Substitutions in a minibinder against the mRNA interferase YoeB

A glutamate touched by both interface helices of the binder lay at the heart of a largely acidic site on the target, the mRNA interferase YoeB from the Terrabacteria group. The binder was a 63-residue minibinder. Every structure and binding outcome described here was computed, not measured.

Target sequence: MNFNTRGGLKLQIEISNKKLGKKLYDLNALSKDIGFEMAKKLKQRISELDAAENFKEYLDTGLGDPHPLVGNLDKHFGIKINKNYRLIVEPLSEKLDNNSLKKCEKVNLKGVADYHDGKCEWLIP

Starting binder sequence: SREEVEKKSQKILRLLGFAGQAVRKAKKEGGGIAIQYINKAKRYLNMAVITLDEIIELLREMQ

Predicted complex (target, then binder):
């Protein structure tokens, strides 16, 4: 049986935090909160994620210089918005090895944070 | 910086590779599935164009 029609051409993007979801829904409101350039880049990163079939494909593009995070953000990745801020995403995958991430077709957006020297300071939500 | 330009250049090459793979998959498929792969290729090409614009901006800043 061929399952190519199961929608395997797009990564599914979940936003479990309601405040974040509302902000991402309205570009003008987002721009007032974090500035136009950051809002534009954030929407760009979300669009790039949306184009990938799975999370490994996104990682292989190198867009946003994705990096695994540690500590309280274990199993999360930071995706660059600007020099200080990262989009924090959680691939919905039991394991983070390459084979598991190739099967990972859903991610959860956690927010935008200033992540440096092991420290995470949330900008949104 | 020169390092940022090089990193973005490598991303462009990877994006072009993904676009080519999508086109190859479209050739193997038909109908609506082929169209979906062509649209995916277009999205990767657009991402590459955006990345080229970022390189231009970096190069202007280095002058």
């Amino acid at each position: 049986m061929n399952f190519n029609t199961r929608g395997g051409l797009k990564l599914q993007i979940e936003i479990s935090n309601k405040k974040l979801g509302k902000k991402l829904y309205d570009l003008n409101a987002l721009s007032k909160d974090i500035g136009f350039e950051m809002a534009k880049k954030l929407k760009q990163r979300i669009s790039e994620l949306d184009a990938a079939e799975n999370f490994k494909e996104y990682l292989d593009t190198g867009l946003g210089d994705p990096h695994p995070l540690v500590g309280n953000l274990d199993k999360h990745f930071g995706i660059k918005i600007n020099k200080n801020y990262r989009l924090i995403v959680e691939p919905l995958s039991e394991k983070l090895d390459n084979n598991s991430l190739k099967k990972c077709e859903k991610v959860n957006l956690k927010g935008v944070a200033d992540y440096h020297d092991g420290k995470c300071e949330w900008l949104i939500p | 910086s020169r390092e940022e330009v090089e990193k973005k250049s490598q991303k462009i090459l990877r994006l072009l590779g993904f676009a080519g793979q999508a086109v190859r998959k479209a050739k193997k498929e038909g109908g609506g599935i082929a169209i979906q792969y062509i649209n995916k290729a277009k999205r990767y090409l657009n991402m590459a164009v955006i990345t080229l614009d970022e390189i231009i901006e970096l190069l202007r800043e280095m002058q």

That glutamate, target E57, met binder F18 from helix 1 and binder K40 and Y44 from helix 2. Helix 1 also lay against target D60, T61 and the loop from G62 to D65, while helix 2 followed the target helix carrying K41, S47, E48, D50 and A51. Each variant was built on and compared with the baseline, meaning the best design so far, which was initially the starting sequence.

With I50L in helix 2, binding was expected to decrease relative to the baseline. Binder I50 had only grazed target Q44, whereas leucine rested against it. The two side chains differ in branching but not in size, and the closer contact did not explain the loss. Isoleucine was retained.

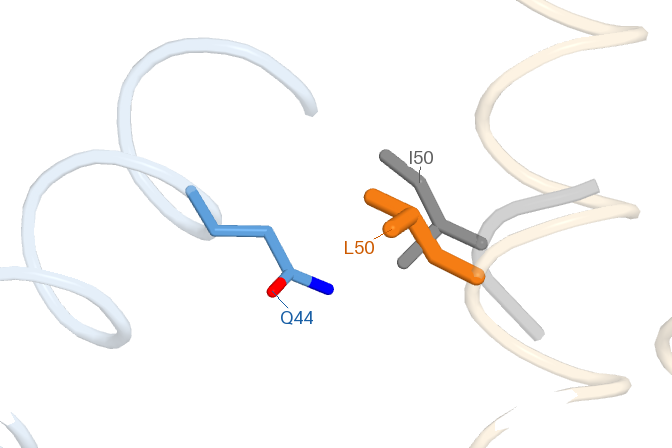
Binder I50L beside target Q44, with the old side chain in gray, the new one in orange and the target in blue. These views use one predicted model apiece and draw its polar contacts as dashes; only those that persist from model to model count as bonds in the text.

The Y44H and M47L variant was predicted to be a far weaker binder than the baseline. On helix 2, binder Y44 had hydrogen-bonded to target E57, and binder M47 had lain against target E48. The variant could not be placed reliably on the target. Both replacements have less reach and may have fallen short of these partners, but their effects could not be separated.

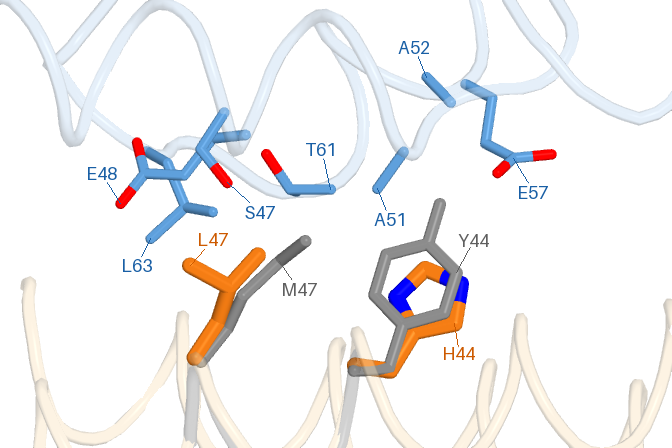
Binder Y44H and M47L overlaid on the baseline pose, with target E48, A51 and E57.

The complex with the F18H and E54Y variant was modelled as much less tight than the baseline complex. Binder F18 in helix 1 had covered target E57, D60 and T61, and binder E54 in helix 2 had formed a salt bridge with target K41. No dependable arrangement emerged. A smaller, more polar ring at 18, the loss of negative charge at 54, or both may have been responsible.

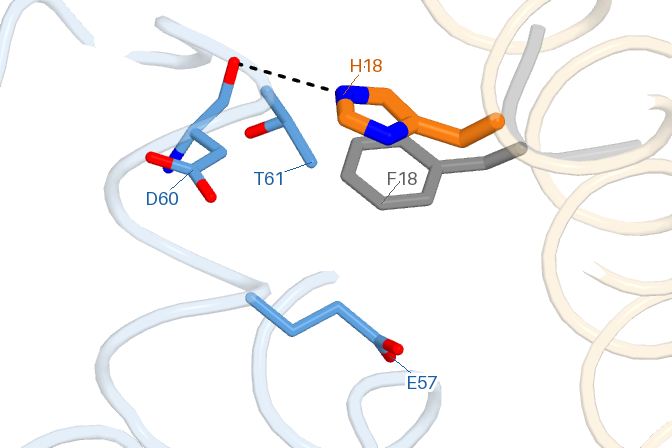
Binder F18H with target E57, D60 and T61.

For F18K together with Y37R, binding was expected to fall far below the baseline. Binder F18 had rested on target E57, D60 and T61, and binder Y37 in helix 2 on target L9. The new side chains could not be located with confidence. Although positive charges might seem suited to an acidic site, they apparently could not stand in for this pair of aromatic rings.

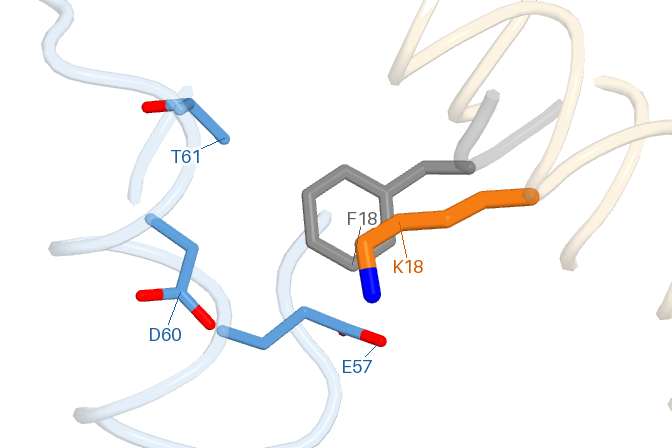
Binder F18K near target E57, D60 and T61.

The E54H variant was computed to be a much weaker binder than the baseline. It removed the carboxylate that had paired with target K41, and its bound position became uncertain. Histidine is mostly uncharged at neutral pH, so this single substitution suggested that the charge pair at this end of helix 2 mattered.

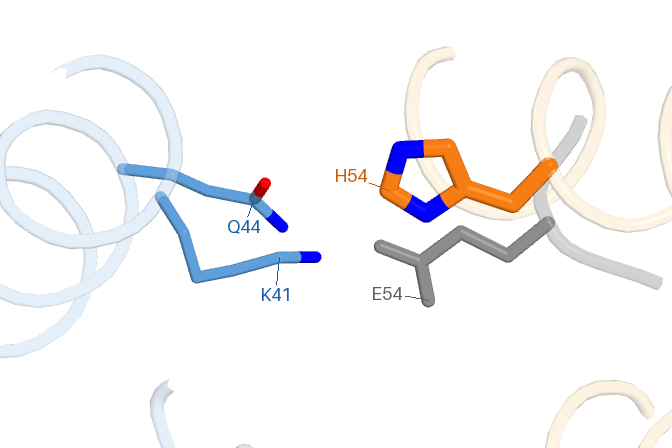
Binder E54H with target K41 and Q44.

The variant carrying K11Y and L15N in helix 1 was predicted to hold the target far less tightly than the baseline. Binder K11 had hydrogen-bonded to the backbone of target G62, lain along G62 and L63, and paired with D65. Binder L15 had nestled against target T61 and L63. No trustworthy model of the new complex resulted. Polar asparagine may have suited the partly nonpolar patch poorly, though the bulky tyrosine could also have contributed.

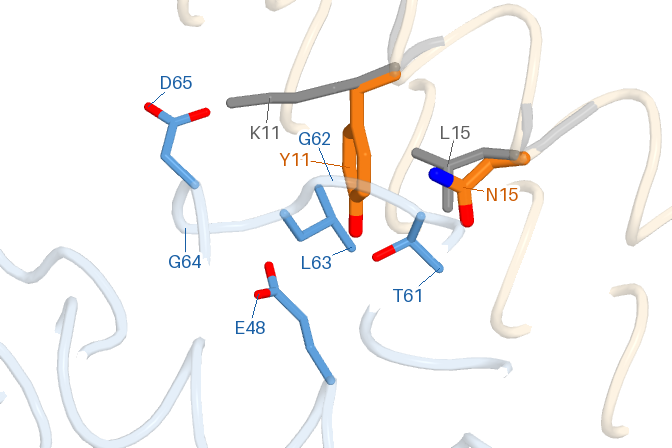
Binder K11Y and L15N overlaid on the baseline pose, with target T61, G62, L63 and D65.

With F18Y, binding was expected to drop steeply from the baseline. The substitution added only a hydroxyl to the ring that had covered target E57, D60 and T61, yet the binder no longer had a well-defined placement. The hydroxyl may have lacked room or a suitable hydrogen-bond partner.

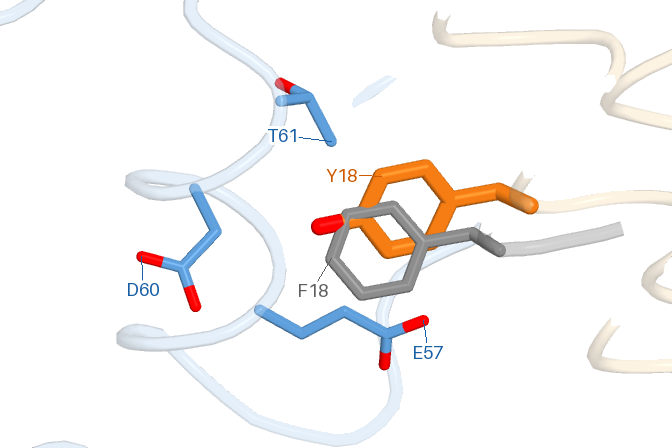
Binder F18Y beside target E57, D60 and T61.

The K7R and Y37R variant was modelled as a far weaker binder than the baseline. Binder K7 in helix 1 had formed a salt bridge with target D65, and binder Y37 had leaned on target L9. The new contacts could not be assigned. K7R preserved the charge, and Y37R had now appeared in both this and an earlier unfavorable pair, which cast suspicion on the loss of tyrosine without isolating it.

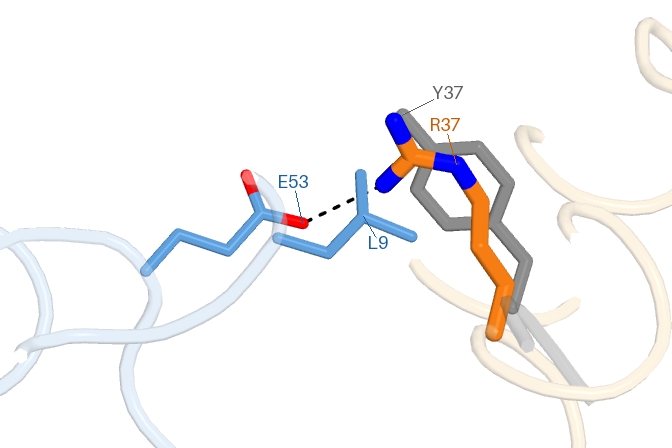
Binder Y37R with target L9 and E53.

The complex with the Q36W and E54Q variant was predicted to be much looser than the baseline complex. At opposite ends of the helix 2 interface, binder Q36 had touched target L9 and binder E54 had paired with target K41. The variant gave no reliable bound structure. Glutamine keeps the shape of glutamate without its charge, which may have been costly, as may the bulk of tryptophan at 36.

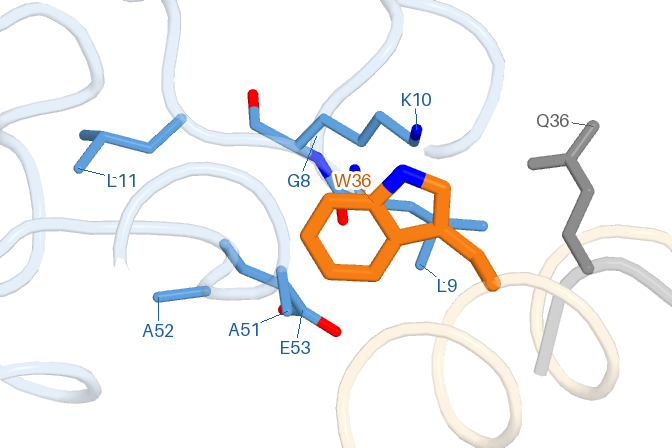
Binder Q36W overlaid on the baseline pose, with target L9, K10 and E53.

When F18M was combined with E54Q, binding was expected to decrease greatly relative to the baseline. A flexible chain replaced the flat ring over target E57, D60 and T61, and target K41 again lost its charged partner. How this variant sat on the target remained unclear, and either change could have accounted for the result.

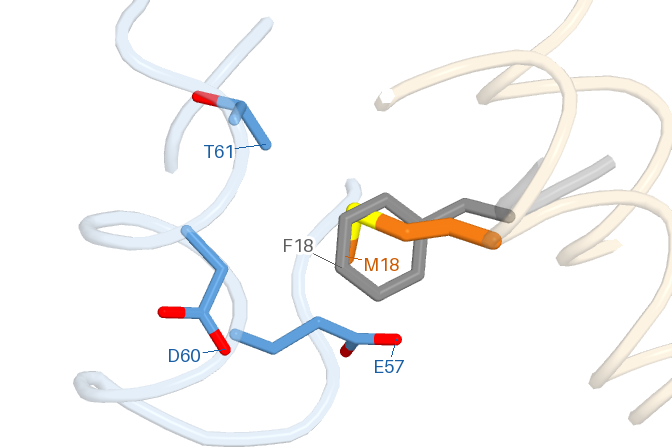
Binder F18M with target E57, D60 and T61.

The K40A variant was predicted to be a much weaker binder than the baseline. Binder K40 in helix 2 had lain against target E53 and formed salt bridges with E53 and E57. Alanine offers neither the reach nor the charge, and no convincing placement was found. The lysine probably helped anchor the helix to these neighboring acids.

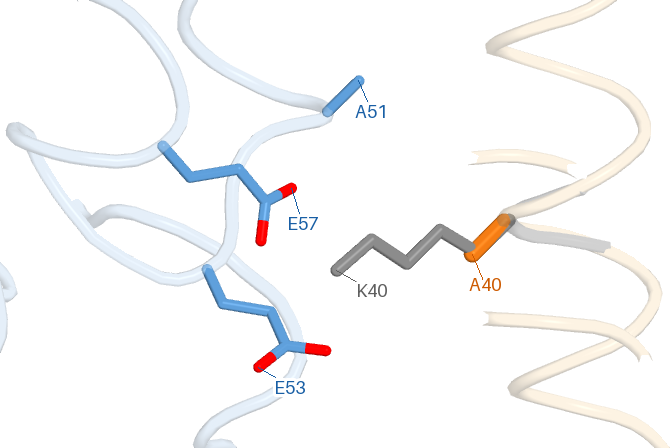
Binder K40A overlaid on the baseline pose, with target A51, E53 and E57.

The K11W and R43K variant was computed to bind far less tightly than the baseline. Binder K11 had engaged target G62, L63 and D65. Binder R43 in helix 2, though close to the like charge of target K10, had paired with target D50, hydrogen-bonded to the S47 backbone and rested on A51. The new interface was undefined. Lysine may have been unable to reproduce the hydrogen bonding of arginine, or tryptophan may have crowded the target loop.

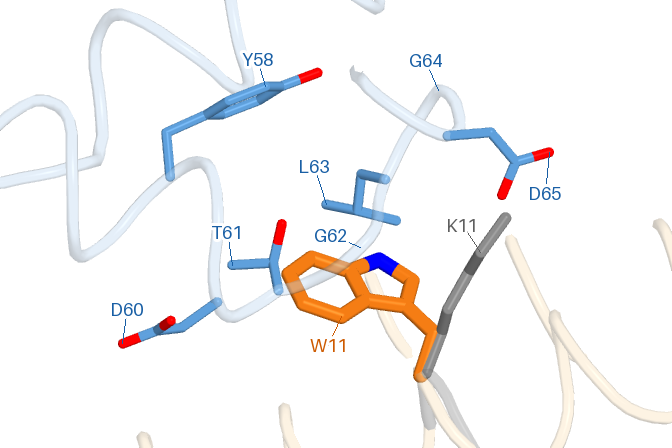
Binder K11W overlaid on the baseline pose, with target T61, G62, L63 and D65.

With K11S, binding was expected to increase greatly relative to the baseline, which was still the starting design. Serine gave up the lysine's contacts with target G62, L63 and D65, including the salt bridge, and hydrogen-bonded to the backbone of target T61 instead. A short polar side chain may have let helix 1 settle more comfortably against the loop, with less flexibility to lose on binding. This variant became the baseline.

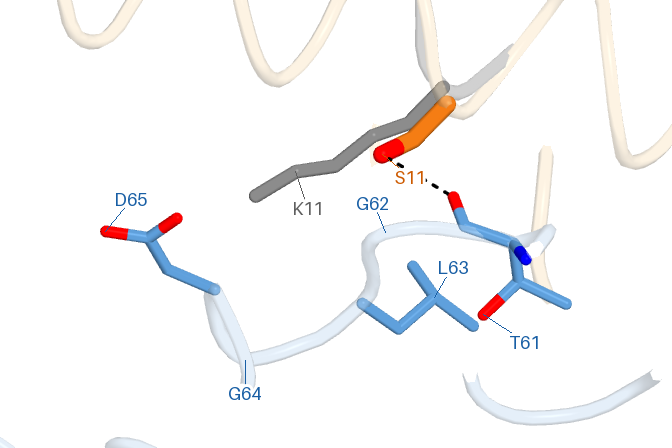
Binder K11S with target T61, G62, L63 and D65.

The S11Q and M47Q variant was predicted to be a far weaker binder than the new baseline. Binder Q11 exchanged the bond to the target T61 backbone for one to the G62 backbone and lay along G62 and L63, much as lysine had. Binder Q47 still touched target E48 but was more polar than methionine. The result fitted a preference for a small residue at 11, although M47Q may have shared in the loss.

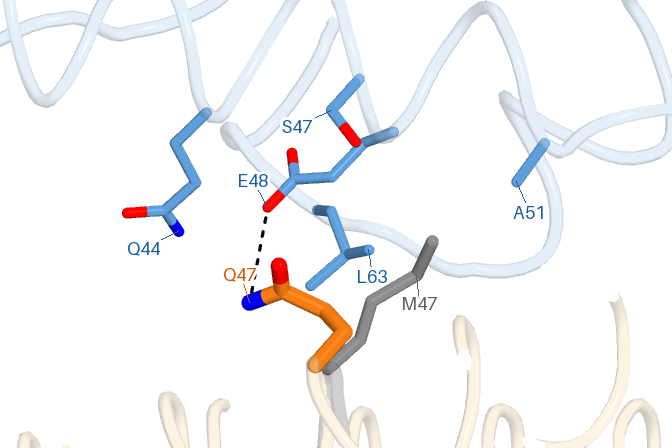
Binder M47Q with target S47, E48 and A51.

The complex with the R14L and R43M variant was modelled as much less tight than the baseline complex. Binder R14 in helix 1 had hydrogen-bonded to the backbone of target D60. In this baseline, binder R43 bonded to both the backbone and side chain of target S47, while still meeting D50 and A51. The variant had no dependable pose. Neither nonpolar side chain could supply those polar bonds, a plausible reason for the decline.

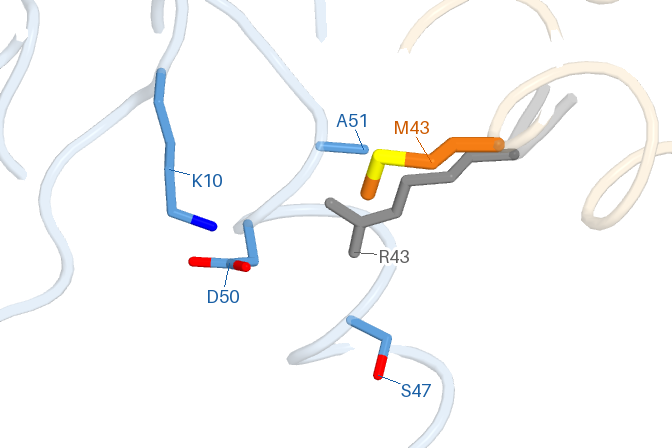
Binder R43M with target K10, S47, D50 and A51.

For R14Y together with Q36V, binding was expected to fall sharply from the baseline. Binder R14 had reached the target D60 backbone, whereas binder Q36 now only brushed target L9. The variant's position was too uncertain to assign contacts. Loss of the arginine's hydrogen bond may have mattered, but valine also favors helices less than glutamine does, and neither substitution was examined alone.

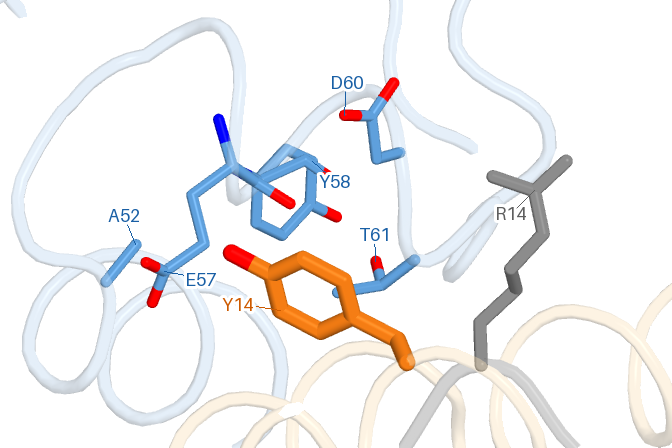
Binder R14Y overlaid on the baseline pose, with target E57, D60 and T61.

The K40Y variant was computed to be a far weaker binder than the baseline. The lysine's salt bridges with target E53 and E57 disappeared, and tyrosine made only glancing contact with target K10. Since both a small and a large neutral residue had fared poorly here, bulk seemed unable to replace a well-placed positive charge.

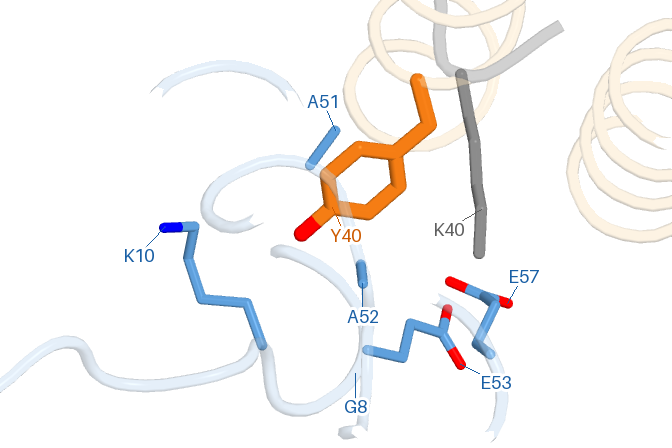
Binder K40Y with target K10, E53 and E57.

The K40R and E54S variant was predicted to grip the target much less tightly than the baseline. Binder R40 stayed against target E53, kept that salt bridge and gained a hydrogen bond to the target L9 backbone, but no longer paired with E57. Binder E54 had paired with target K41 and, in this baseline, hydrogen-bonded to target Q44, whereas serine made no lasting contact. The losses at either position could have outweighed the new bond.

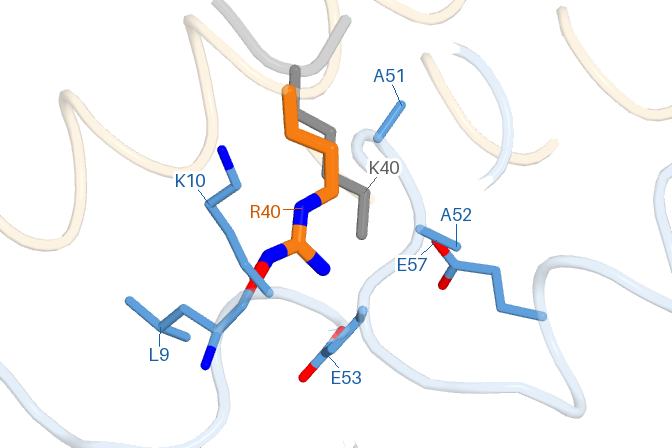
Binder K40R with target L9, E53 and E57.

With M47F and T51V in helix 2, binding was expected to increase relative to the baseline. Binder M47 had rested on target E48 alone, whereas phenylalanine spread across target S47, E48 and A51. Binder residue 51 only skimmed target L63 before and after. Elsewhere, binder Y44 gained contact with target A51, and binder E54 lost its hydrogen bond to target Q44. Broader packing by the ring was a plausible cause, but a contribution from valine could not be excluded. Both substitutions were kept.

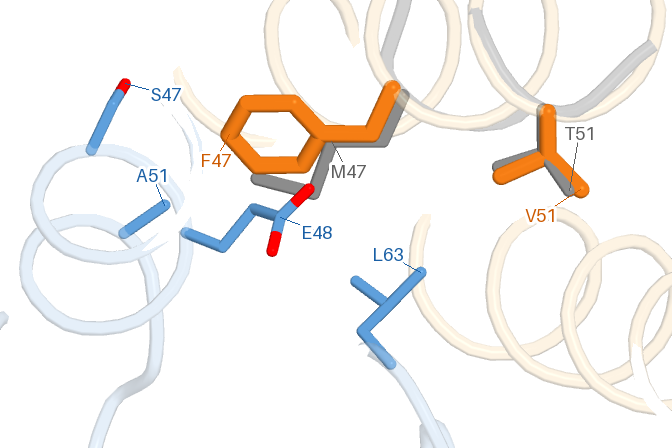
Binder M47F and T51V with target S47, E48, A51 and L63.

The best design overall therefore carried K11S, M47F and T51V and was predicted to bind far more strongly than the starting design. Its interface was modelled with confidence and also included a salt bridge from binder K25 in helix 1 to target E53.

Final binder sequence: SREEVEKKSQSILRLLGFAGQAVRKAKKEGGGIAIQYINKAKRYLNFAVIVLDEIIELLREMQ

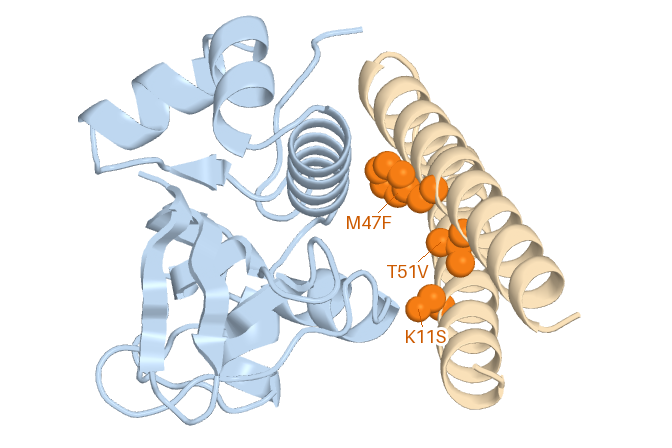
The whole final complex, with the target in pale blue, the binder in pale orange and the side chains that differ from the start as orange spheres.

Taken together, the predictions favored a binder that matched the charges of this site and laid aromatic rings between them. On helix 1, they favored a small hydrogen-bonding serine at 11 for the target T61 backbone and phenylalanine at 18 over target E57, D60 and T61. On helix 2, they favored lysine at 40 for target E53 and E57, glutamate at 54 for target K41, and phenylalanine at 47, introduced with valine at 51, over target S47, E48 and A51. Other binder positions were changed only in pairs, so their requirements were less certain: a positive charge at 7 for target D65, arginines at 14 and 43 for the target D60 backbone and for D50 and S47, leucine at 15 for target T61 and L63, glutamine at 36 and tyrosine at 37 for target L9, and tyrosine at 44 for target E57.

The predictions argued against removing the charge at binder position 40 or 54, adding even a hydroxyl to binder F18, replacing binder I50 with leucine and, more tentatively, placing long or bulky side chains at 11. Added contact was not enough in itself, and beside the target loop a short side chain with a backbone hydrogen bond was preferred to a long one with a salt bridge.